Biochemist: The target is a DUF465 domain-containing protein from Leucothrix, possibly just one domain.

Its sequence: MKLKKLIETADTLFNTEESDRNKRKKNIKKVLKKLRKQQSKLTESLSDNEIDSESRETIEKKLALTKMHRQNGVDILKEMKAESAESSAEESK

The starting nanobody, numbered sequentially along its chain: QVQLVESGGGLVQVGGSLRLSCVVSGSVSRLYFIGWYRQAPGKRREMVADIFGESKITYAGSVKGRFTISRDNAKKTSYLQMNNVKPEDTGVYYCRLIYSDSYWGQGTQVTVSS

Modelled complex:
């Protein structure tokens, strides 16, 4: 999956409500796996000492953006886990 | 087909204020990285201010305390409020978006006169 389509998918998925919690969790995990792969590709590109300074700066910003999307997806999964635990505690009272 | 359009540039007196706007169009939901850069005649383009993620704001030292960057994700717009402007603030101001790629506007001229 090309970086453009992956970023668009992450942007849409993380900013759109989905009523099926299991489906949303699965989709977020799938996107996180792909973002991790893209992060590795971008990191490897930066190990090339012969890229010019403008290209290096652009790759660094794309890497930072990719890391941010990964953190956003992780944060959403954390919130979903916390909400599930709260609901279970309330039902047991 | 992401496009960025700056506006609000013009002539301003030393010590005055000016507000620049950058409207982003295309298939972009949120402005995860939006920044302002400037280029004076004979100089390299330099960062002025940017916003990264939810709230990380960075300013160039030369504008800190005088300029304020803001972002409205619903309007897909970034603003640069320029206060207490100085002659060295003269130049062409560009907005920059990092989304899937790096995108630039065409720029808006700011001229500070005494």
């Amino acid at each position: 999956m090309k970086l453009k389509k992956l970023i668009e998918t992450a942007d849409t998925l993380f900013n759109t409500e989905e009523s099926d919690r299991n489906k949303r969790k699965k989709n977020i995990k799938k996107v996180l796996k792909k973002l991790r792969k893209q992060q590795s590709k971008l990191t490897e590109s930066l190990s090339d000492n012969e890229i010019d300074s403008e290209s290096r700066e652009t790759i660094e910003k794309k890497l930072a953006l990719t890391k941010m999307h990964r953190q956003n997806g992780v944060d959403i999964l954390k919130e979903m886990k916390a909400e599930s635990a709260e609901s279970s505690a309330e039902e047991s009272k | 087909q992401v496009q960025l359009v700056e506006s609000g540039g013009g002539l301003v007196q030393v010590g005055g204020s000016l507000r620049l706007s950058c409207v982003v169009s295309g298939s972009v939901s949120r402005l995860y990285f939006i920044g302002w850069y400037r280029q004076a005649p004979g100089k390299r383009r330099e960062m002025v201010a940017d916003i990264f993620g939810e709230s990380k704001i960075t300013y160039a030292g030369s504008v800190k305390g005088r300029f304020t960057i803001s972002r409205d994700n619903a309007k897909k717009t970034s603003y640069l409020q320029m206060n207490n402007v100085k002659p060295e603030d003269t130049g062409v101001y560009y907005c920059r978006l990092i989304y899937s790629d790096s995108y630039w506007g065409q720029g808006t001229q700011v001229t500070v006169s005494s």

Where is the site?

Structural biologist: On the target's helices, around Asp11, Asn15, Lys61 and Met68. Every structure and outcome here is computed, and none is measured.

Biochemist: The first step is p.Ser100Tyr in the binder's CDR3, where serine rests against target Lys4 and Ile7. Could you tell me if this makes a weaker binder?

Structural biologist: Yes, weaker by prediction. No reliable pose emerges; perhaps the ring is too bulky. The start remains the working design.

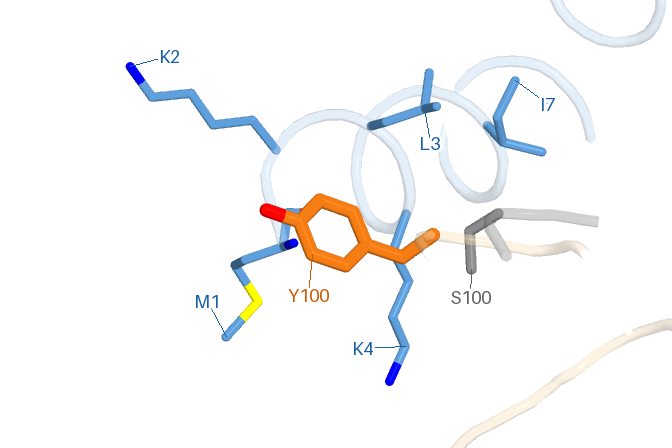
The p.Ser100Tyr swap near target Lys4 and Ile7, with the old side chain gray, the new orange and target residues blue. These views use one predicted model apiece and draw its polar contacts as dashes; a bond that most other predictions lack is treated as absent in the text.

Biochemist: In CDR1, Phe33 lies against target Lys61. Is p.Phe33Trp harmful or helpful?

Structural biologist: Helpful, the predictions say, so it enters the working design. Tryptophan meets the same lysine, and its broader ring may cover more of that side chain's hydrocarbon stem.

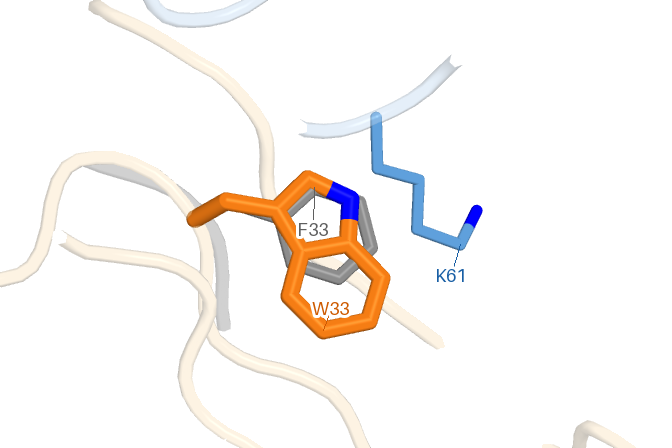
The p.Phe33Trp swap beside target Lys61.

Biochemist: Does p.Arg30Ala, removing a CDR1 side chain that touches target Asn15, weaken or strengthen the association?

Structural biologist: It greatly weakens the predicted association and is dropped. Without a trustworthy pose, contacts cannot tell us why.

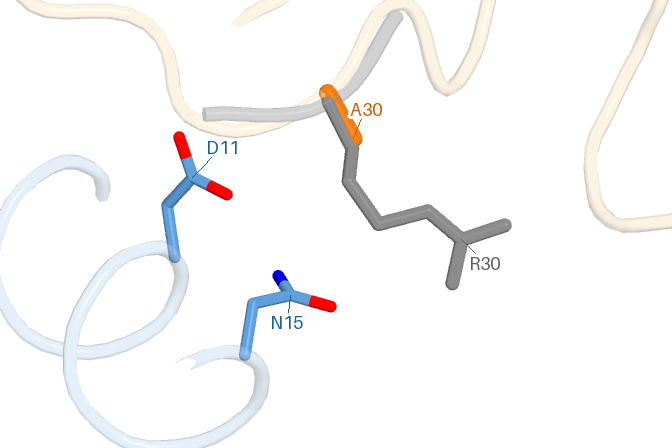
The p.Arg30Ala variant overlaid on the earlier pose, with target Asp11 and Asn15.

Biochemist: Lys56 in CDR2 has no lasting target contact. Does p.Lys56Leu make a weaker binder?

Structural biologist: Yes, weaker as modelled, so lysine stays. The variant's placement is uncertain and the loss unexplained.

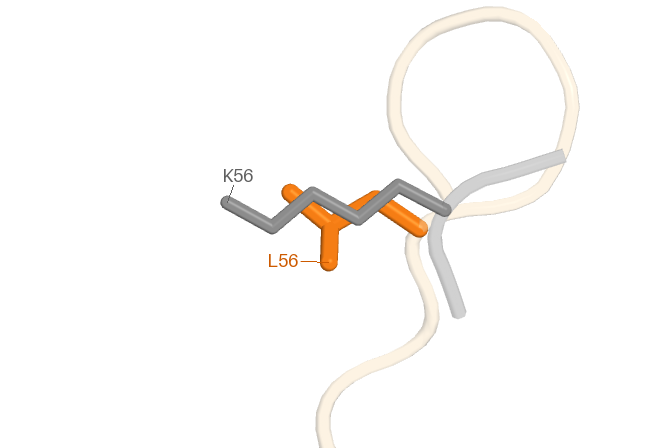
The p.Lys56Leu swap, with no target residue close enough to draw.

Biochemist: Tyr99 in CDR3 lies across target Ile7, Glu8 and Asp11, hydrogen-bonding to that aspartate. Is p.Tyr99Phe harmful or helpful?

Structural biologist: Very harmful in the predictions, leaving no convincing pose. Phenylalanine lacks only the hydroxyl, which suggests that the hydrogen bond matters.

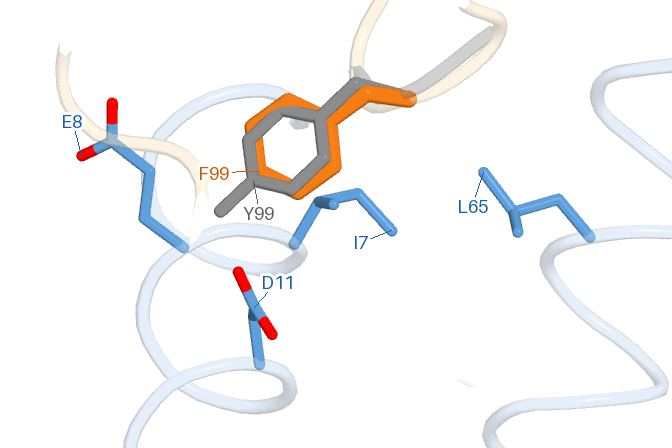
The p.Tyr99Phe variant overlaid on the earlier pose, with target Ile7, Glu8 and Asp11.

Biochemist: Asp101 in CDR3 forms a salt bridge with target Lys62. Does p.Asp101Asn weaken or strengthen the association?

Structural biologist: It is predicted to weaken it. Asparagine only grazes the lysine, probably because a neutral amide cannot replace the charge attraction.

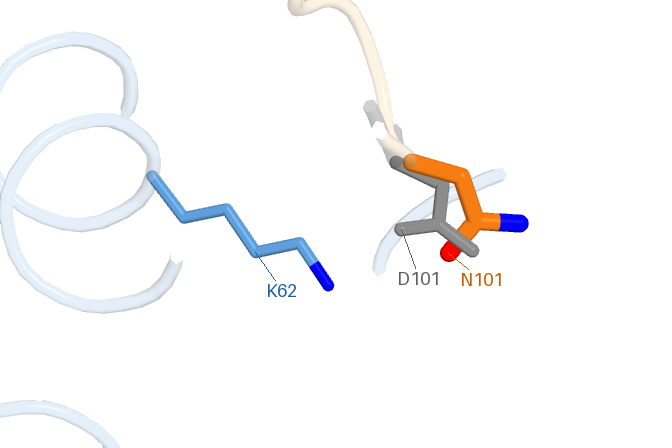
The p.Asp101Asn swap beside target Lys62.

Biochemist: Next come p.Phe52Leu and p.Ser102Asp together. CDR2's Phe52 covers target Ala64, Leu65 and Met68, while CDR3's Ser102 brushes target Thr58 and Lys62. Is this a weaker binder?

Structural biologist: Yes, as computed. Leucine loses Leu65, and aspartate only skims Thr58. Binder Asp101 also loses its salt bridge, although binder Ser100 gains a hydrogen bond to target Glu8. Neither swap can be blamed alone.

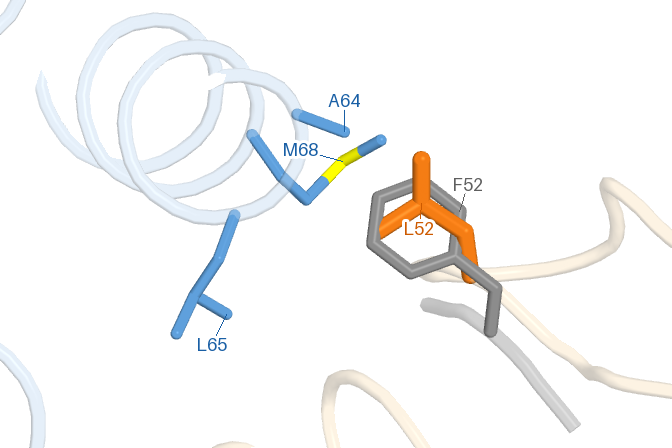
The p.Phe52Leu swap with target Ala64, Leu65 and Met68.

Biochemist: Is pairing p.Arg30Ala with p.Ser102Asp harmful or helpful? The arginine still touches target Asn15, and the serine brushes target Thr58 and Lys62.

Structural biologist: Helpful by prediction, and both join the working design. Ala30's backbone hydrogen-bonds to target Asp11, and neighbouring Ser29 settles against target Asp11 and Asn15. Asp102 has no consistent partner, and binder Arg96 loses its salt bridge to target Glu57. Alanine alone fared badly, so its value apparently depends on the aspartate.

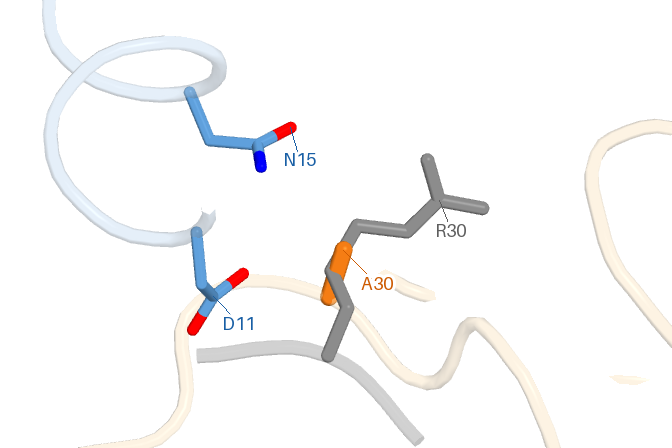
The p.Arg30Ala swap with target Asp11 and Asn15.

Biochemist: Besides that packing, CDR1's Ser29 bonds through its backbone to target Asp11. Does p.Ser29Phe weaken or strengthen the association?

Structural biologist: It sharply weakens the modelled association. The ring touches target Asp11, Thr12 and Asn15, but binder positions 29 and 30 both lose their backbone hydrogen bonds. Its bulk probably displaces the loop.

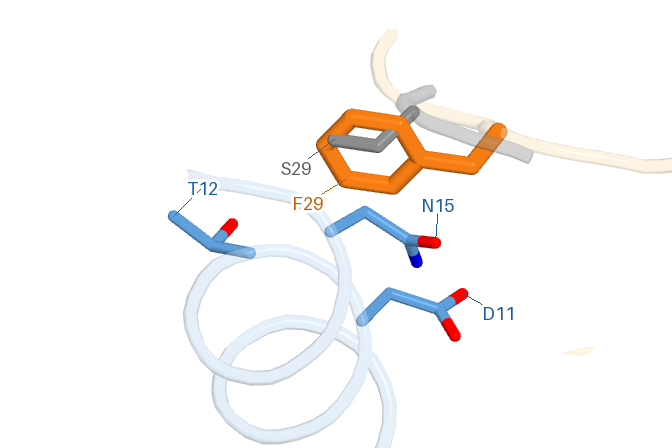
The p.Ser29Phe swap with target Asp11, Thr12 and Asn15.

Biochemist: Take p.Ser29Asp at that same Asp11 contact, with p.Arg96Ile in CDR3, where arginine sits near the similarly charged target Lys61. A weaker binder?

Structural biologist: Yes, predicted to be far weaker, with no dependable pose. The new aspartate might repel target Asp11, but the two effects cannot be separated.

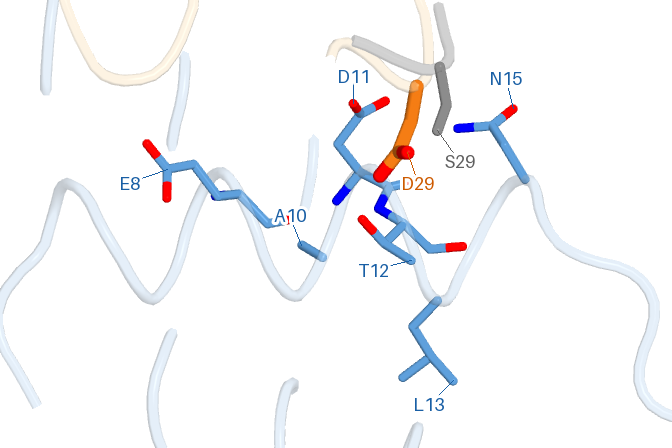
The p.Ser29Asp swap overlaid on the earlier pose, with target Glu8, Asp11 and Asn15.

Biochemist: Glu54 in CDR2 has no regular partner on the target. Is p.Glu54Ser harmful or helpful?

Structural biologist: Helpful as computed, so the working design takes it. Serine has no regular partner either, so direct contacts do not explain the gain.

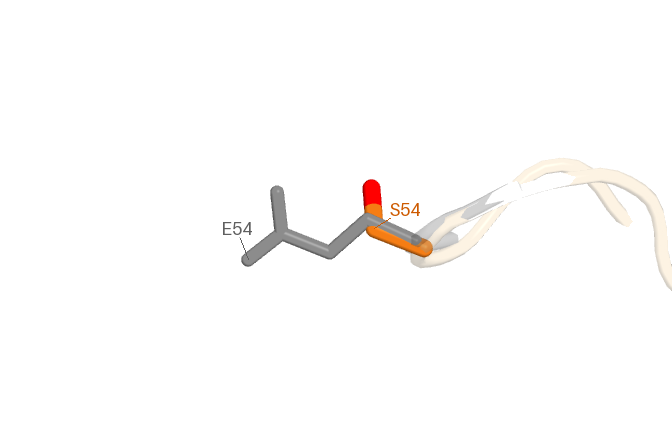
The p.Glu54Ser swap, with no target residue close enough to draw.

Biochemist: Binder Phe52 now rests on target Ala64 and Met68. Does p.Phe52Leu alone weaken or strengthen the association?

Structural biologist: It weakens it greatly in the predictions. Leucine keeps both partners, but binder Ser29 and Ala30 lose their backbone bonds to target Asp11, despite new contacts elsewhere. The aromatic ring may hold the binder at an angle that suits CDR1.

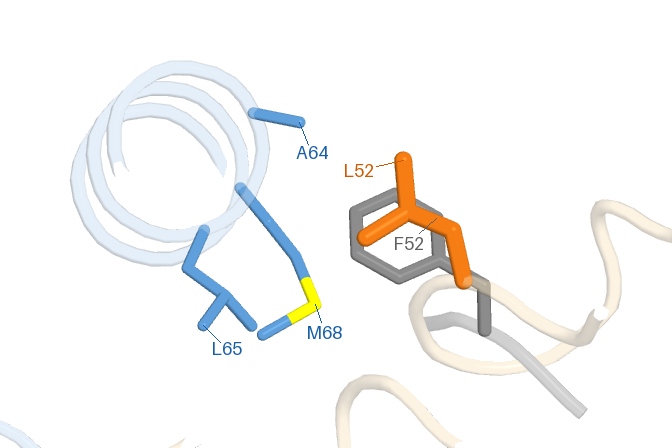
The p.Phe52Leu swap beside target Ala64, Leu65 and Met68.

Biochemist: Might p.Ser29Gly, removing the side chain lying against target Asp11 and Asn15, make a weaker binder?

Structural biologist: Yes, weaker by prediction. The backbone bond survives, but that packing goes, and new contacts from binder Ile98 to target Lys61 and Leu65 seemingly fail to compensate. Glycine may also loosen the loop.

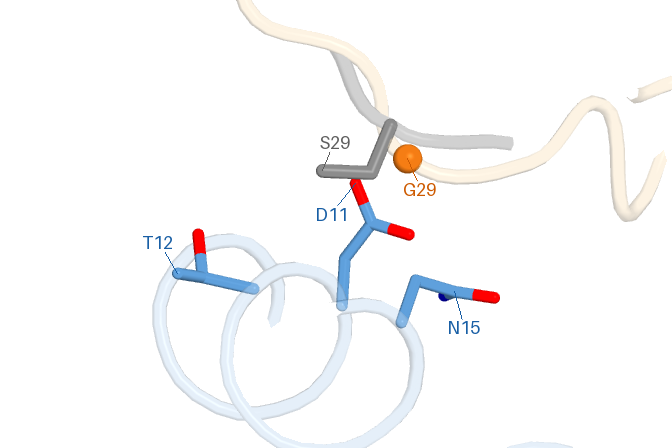
The p.Ser29Gly swap with target Asp11, Thr12 and Asn15.

Biochemist: Binder Ala30 bonds to target Asp11, and binder Asp101 now forms a salt bridge with target Lys4. Is p.Ala30Ser plus p.Asp101Asn harmful or helpful?

Structural biologist: Very harmful as modelled, and the pose is unresolved. Losing the charge would fit the earlier asparagine result, though serine may contribute.

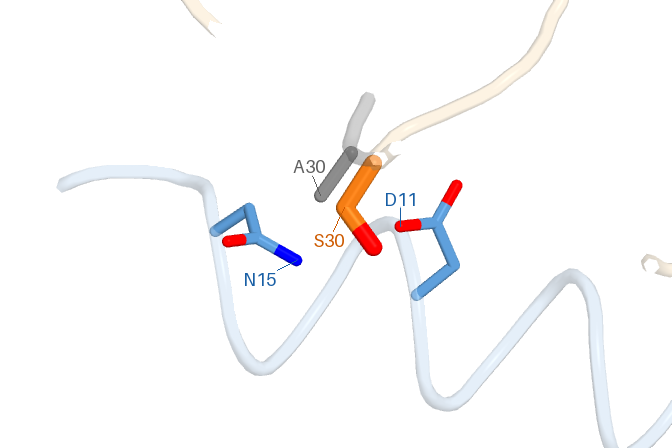
The p.Ala30Ser swap overlaid on the earlier pose, with target Asp11 and Asn15.

Biochemist: Val28 in CDR1 just grazes target Asp11. Does p.Val28Ile weaken or strengthen the association?

Structural biologist: It weakens the computed association. Isoleucine remains peripheral, while Asp11 gains hydrogen bonds from binder Ser29 and Tyr32 and loses the one from Ala30. The extra bulk may nudge the loop.

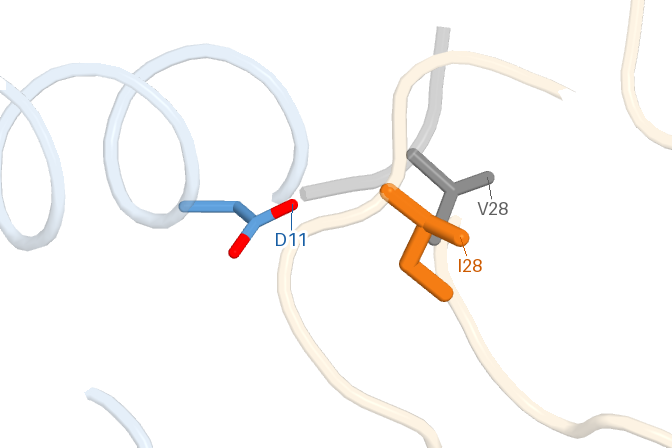
The p.Val28Ile swap near target Asp11.

Biochemist: Ser27 in CDR1 makes no persistent target contact. Would p.Ser27Lys give a weaker binder?

Structural biologist: Yes, a far weaker one is predicted. Lysine finds no partner, while binder Ser29, Trp33 and Asp101 each lose some packing. The effect looks indirect, and its cause is unclear.

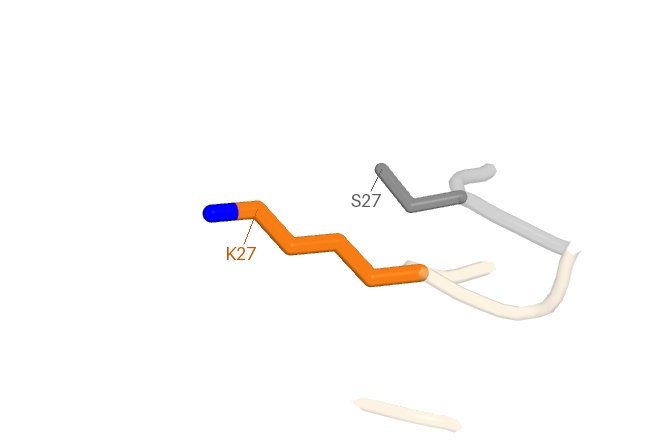
The p.Ser27Lys swap, with no target residue close enough to draw.

Biochemist: Tyr32 in CDR1 hydrogen-bonds to target Asn15 and leans on target Met68 and His69. Is p.Tyr32Leu harmful or helpful?

Structural biologist: Very harmful, the predictions suggest. Leucine retains only Met68, presumably lacking both the reach and the hydroxyl to span this partly polar patch.

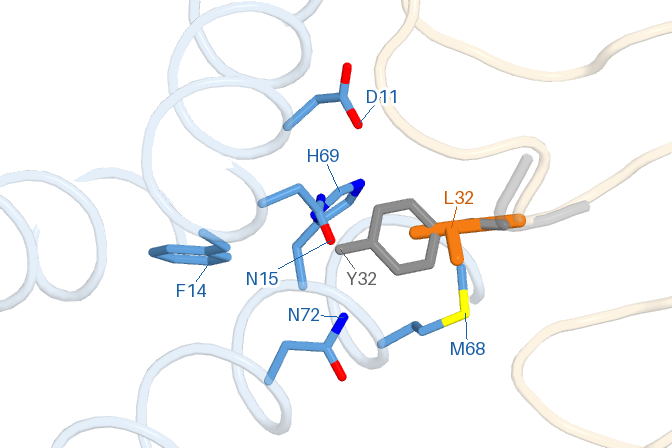
The p.Tyr32Leu swap with target Asn15, Met68 and His69.

Biochemist: Does p.Ala30Thr, where the binder's backbone bonds to target Asp11, weaken or strengthen the association?

Structural biologist: It markedly weakens the predicted association. Threonine merely skims target Asp11 and Asn15, without that bond, and binder Asp102 loses a salt bridge it now makes to target Lys61. A branched side chain may fit this loop poorly.

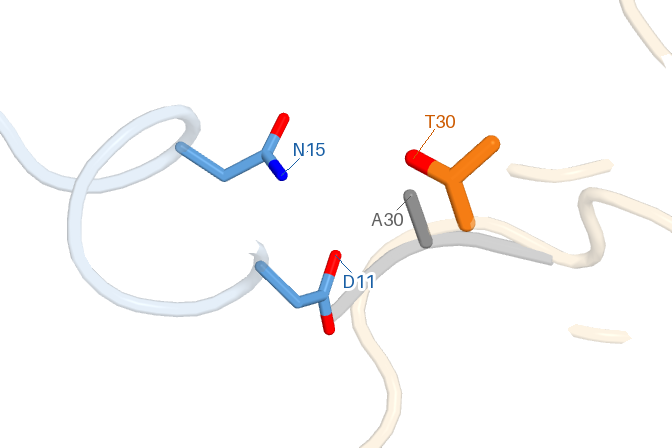
The p.Ala30Thr swap with target Asp11 and Asn15.

Biochemist: What about p.Ser29Gly with p.Phe52Leu, where serine meets target Asp11 and Asn15, and phenylalanine meets target Ala64 and Met68? Is that a weaker binder?

Structural biologist: Yes, far weaker as computed. Glycine keeps only the backbone bond and leucine keeps both partners, but binder Asp101 and Asp102 lose their salt bridges. Each swap hurts alone, and neither appears to rescue the other.

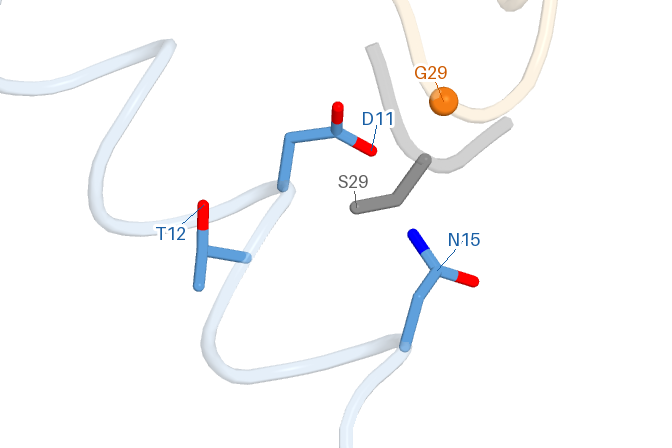
The p.Ser29Gly swap beside target Asp11, Thr12 and Asn15.

Biochemist: Which design comes out best overall?

Structural biologist: The one carrying p.Arg30Ala, p.Phe33Trp, p.Glu54Ser and p.Ser102Asp. It is predicted to be far better than the start, with moderate confidence in its interface.

Its sequence: QVQLVESGGGLVQVGGSLRLSCVVSGSVSALYWIGWYRQAPGKRREMVADIFGSSKITYAGSVKGRFTISRDNAKKTSYLQMNNVKPEDTGVYYCRLIYSDDYWGQGTQVTVSS

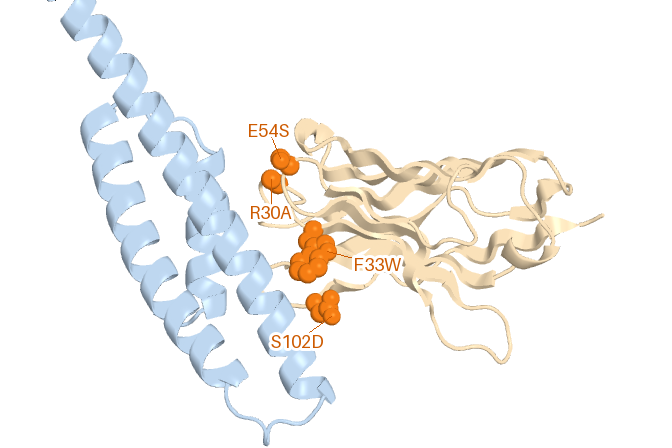
The whole final complex, with the target pale blue, the binder pale orange and side chains that differ from the start as orange spheres.

Biochemist: So what does this target want from a binder?

Structural biologist: The predictions favor surrounding target Asp11 with hydrogen bonds, from binder Tyr99 and the backbones of small Ser29 and Ala30, the alanine accompanied by Asp102. They favor aromatic binder residues along the helices: Tyr32 at target Asn15, Met68 and His69, Trp33 at Lys61 and Ala64, and Phe52 at Ala64 and Met68. In CDR3, small, polar Ser100 suits target Glu8, while acidic Asp101 and Asp102 pair with target Lys4 and Lys61.

They disfavor bulk or glycine at binder position 29, threonine at 30, tyrosine at 100, leucine at 32 or 52, and losing Tyr99's hydroxyl or Asp101's charge. Even at the binder's margins they prefer Ser27, Val28, Ser54 and Lys56 to the alternatives tried, so a position with little contact is not automatically free to change.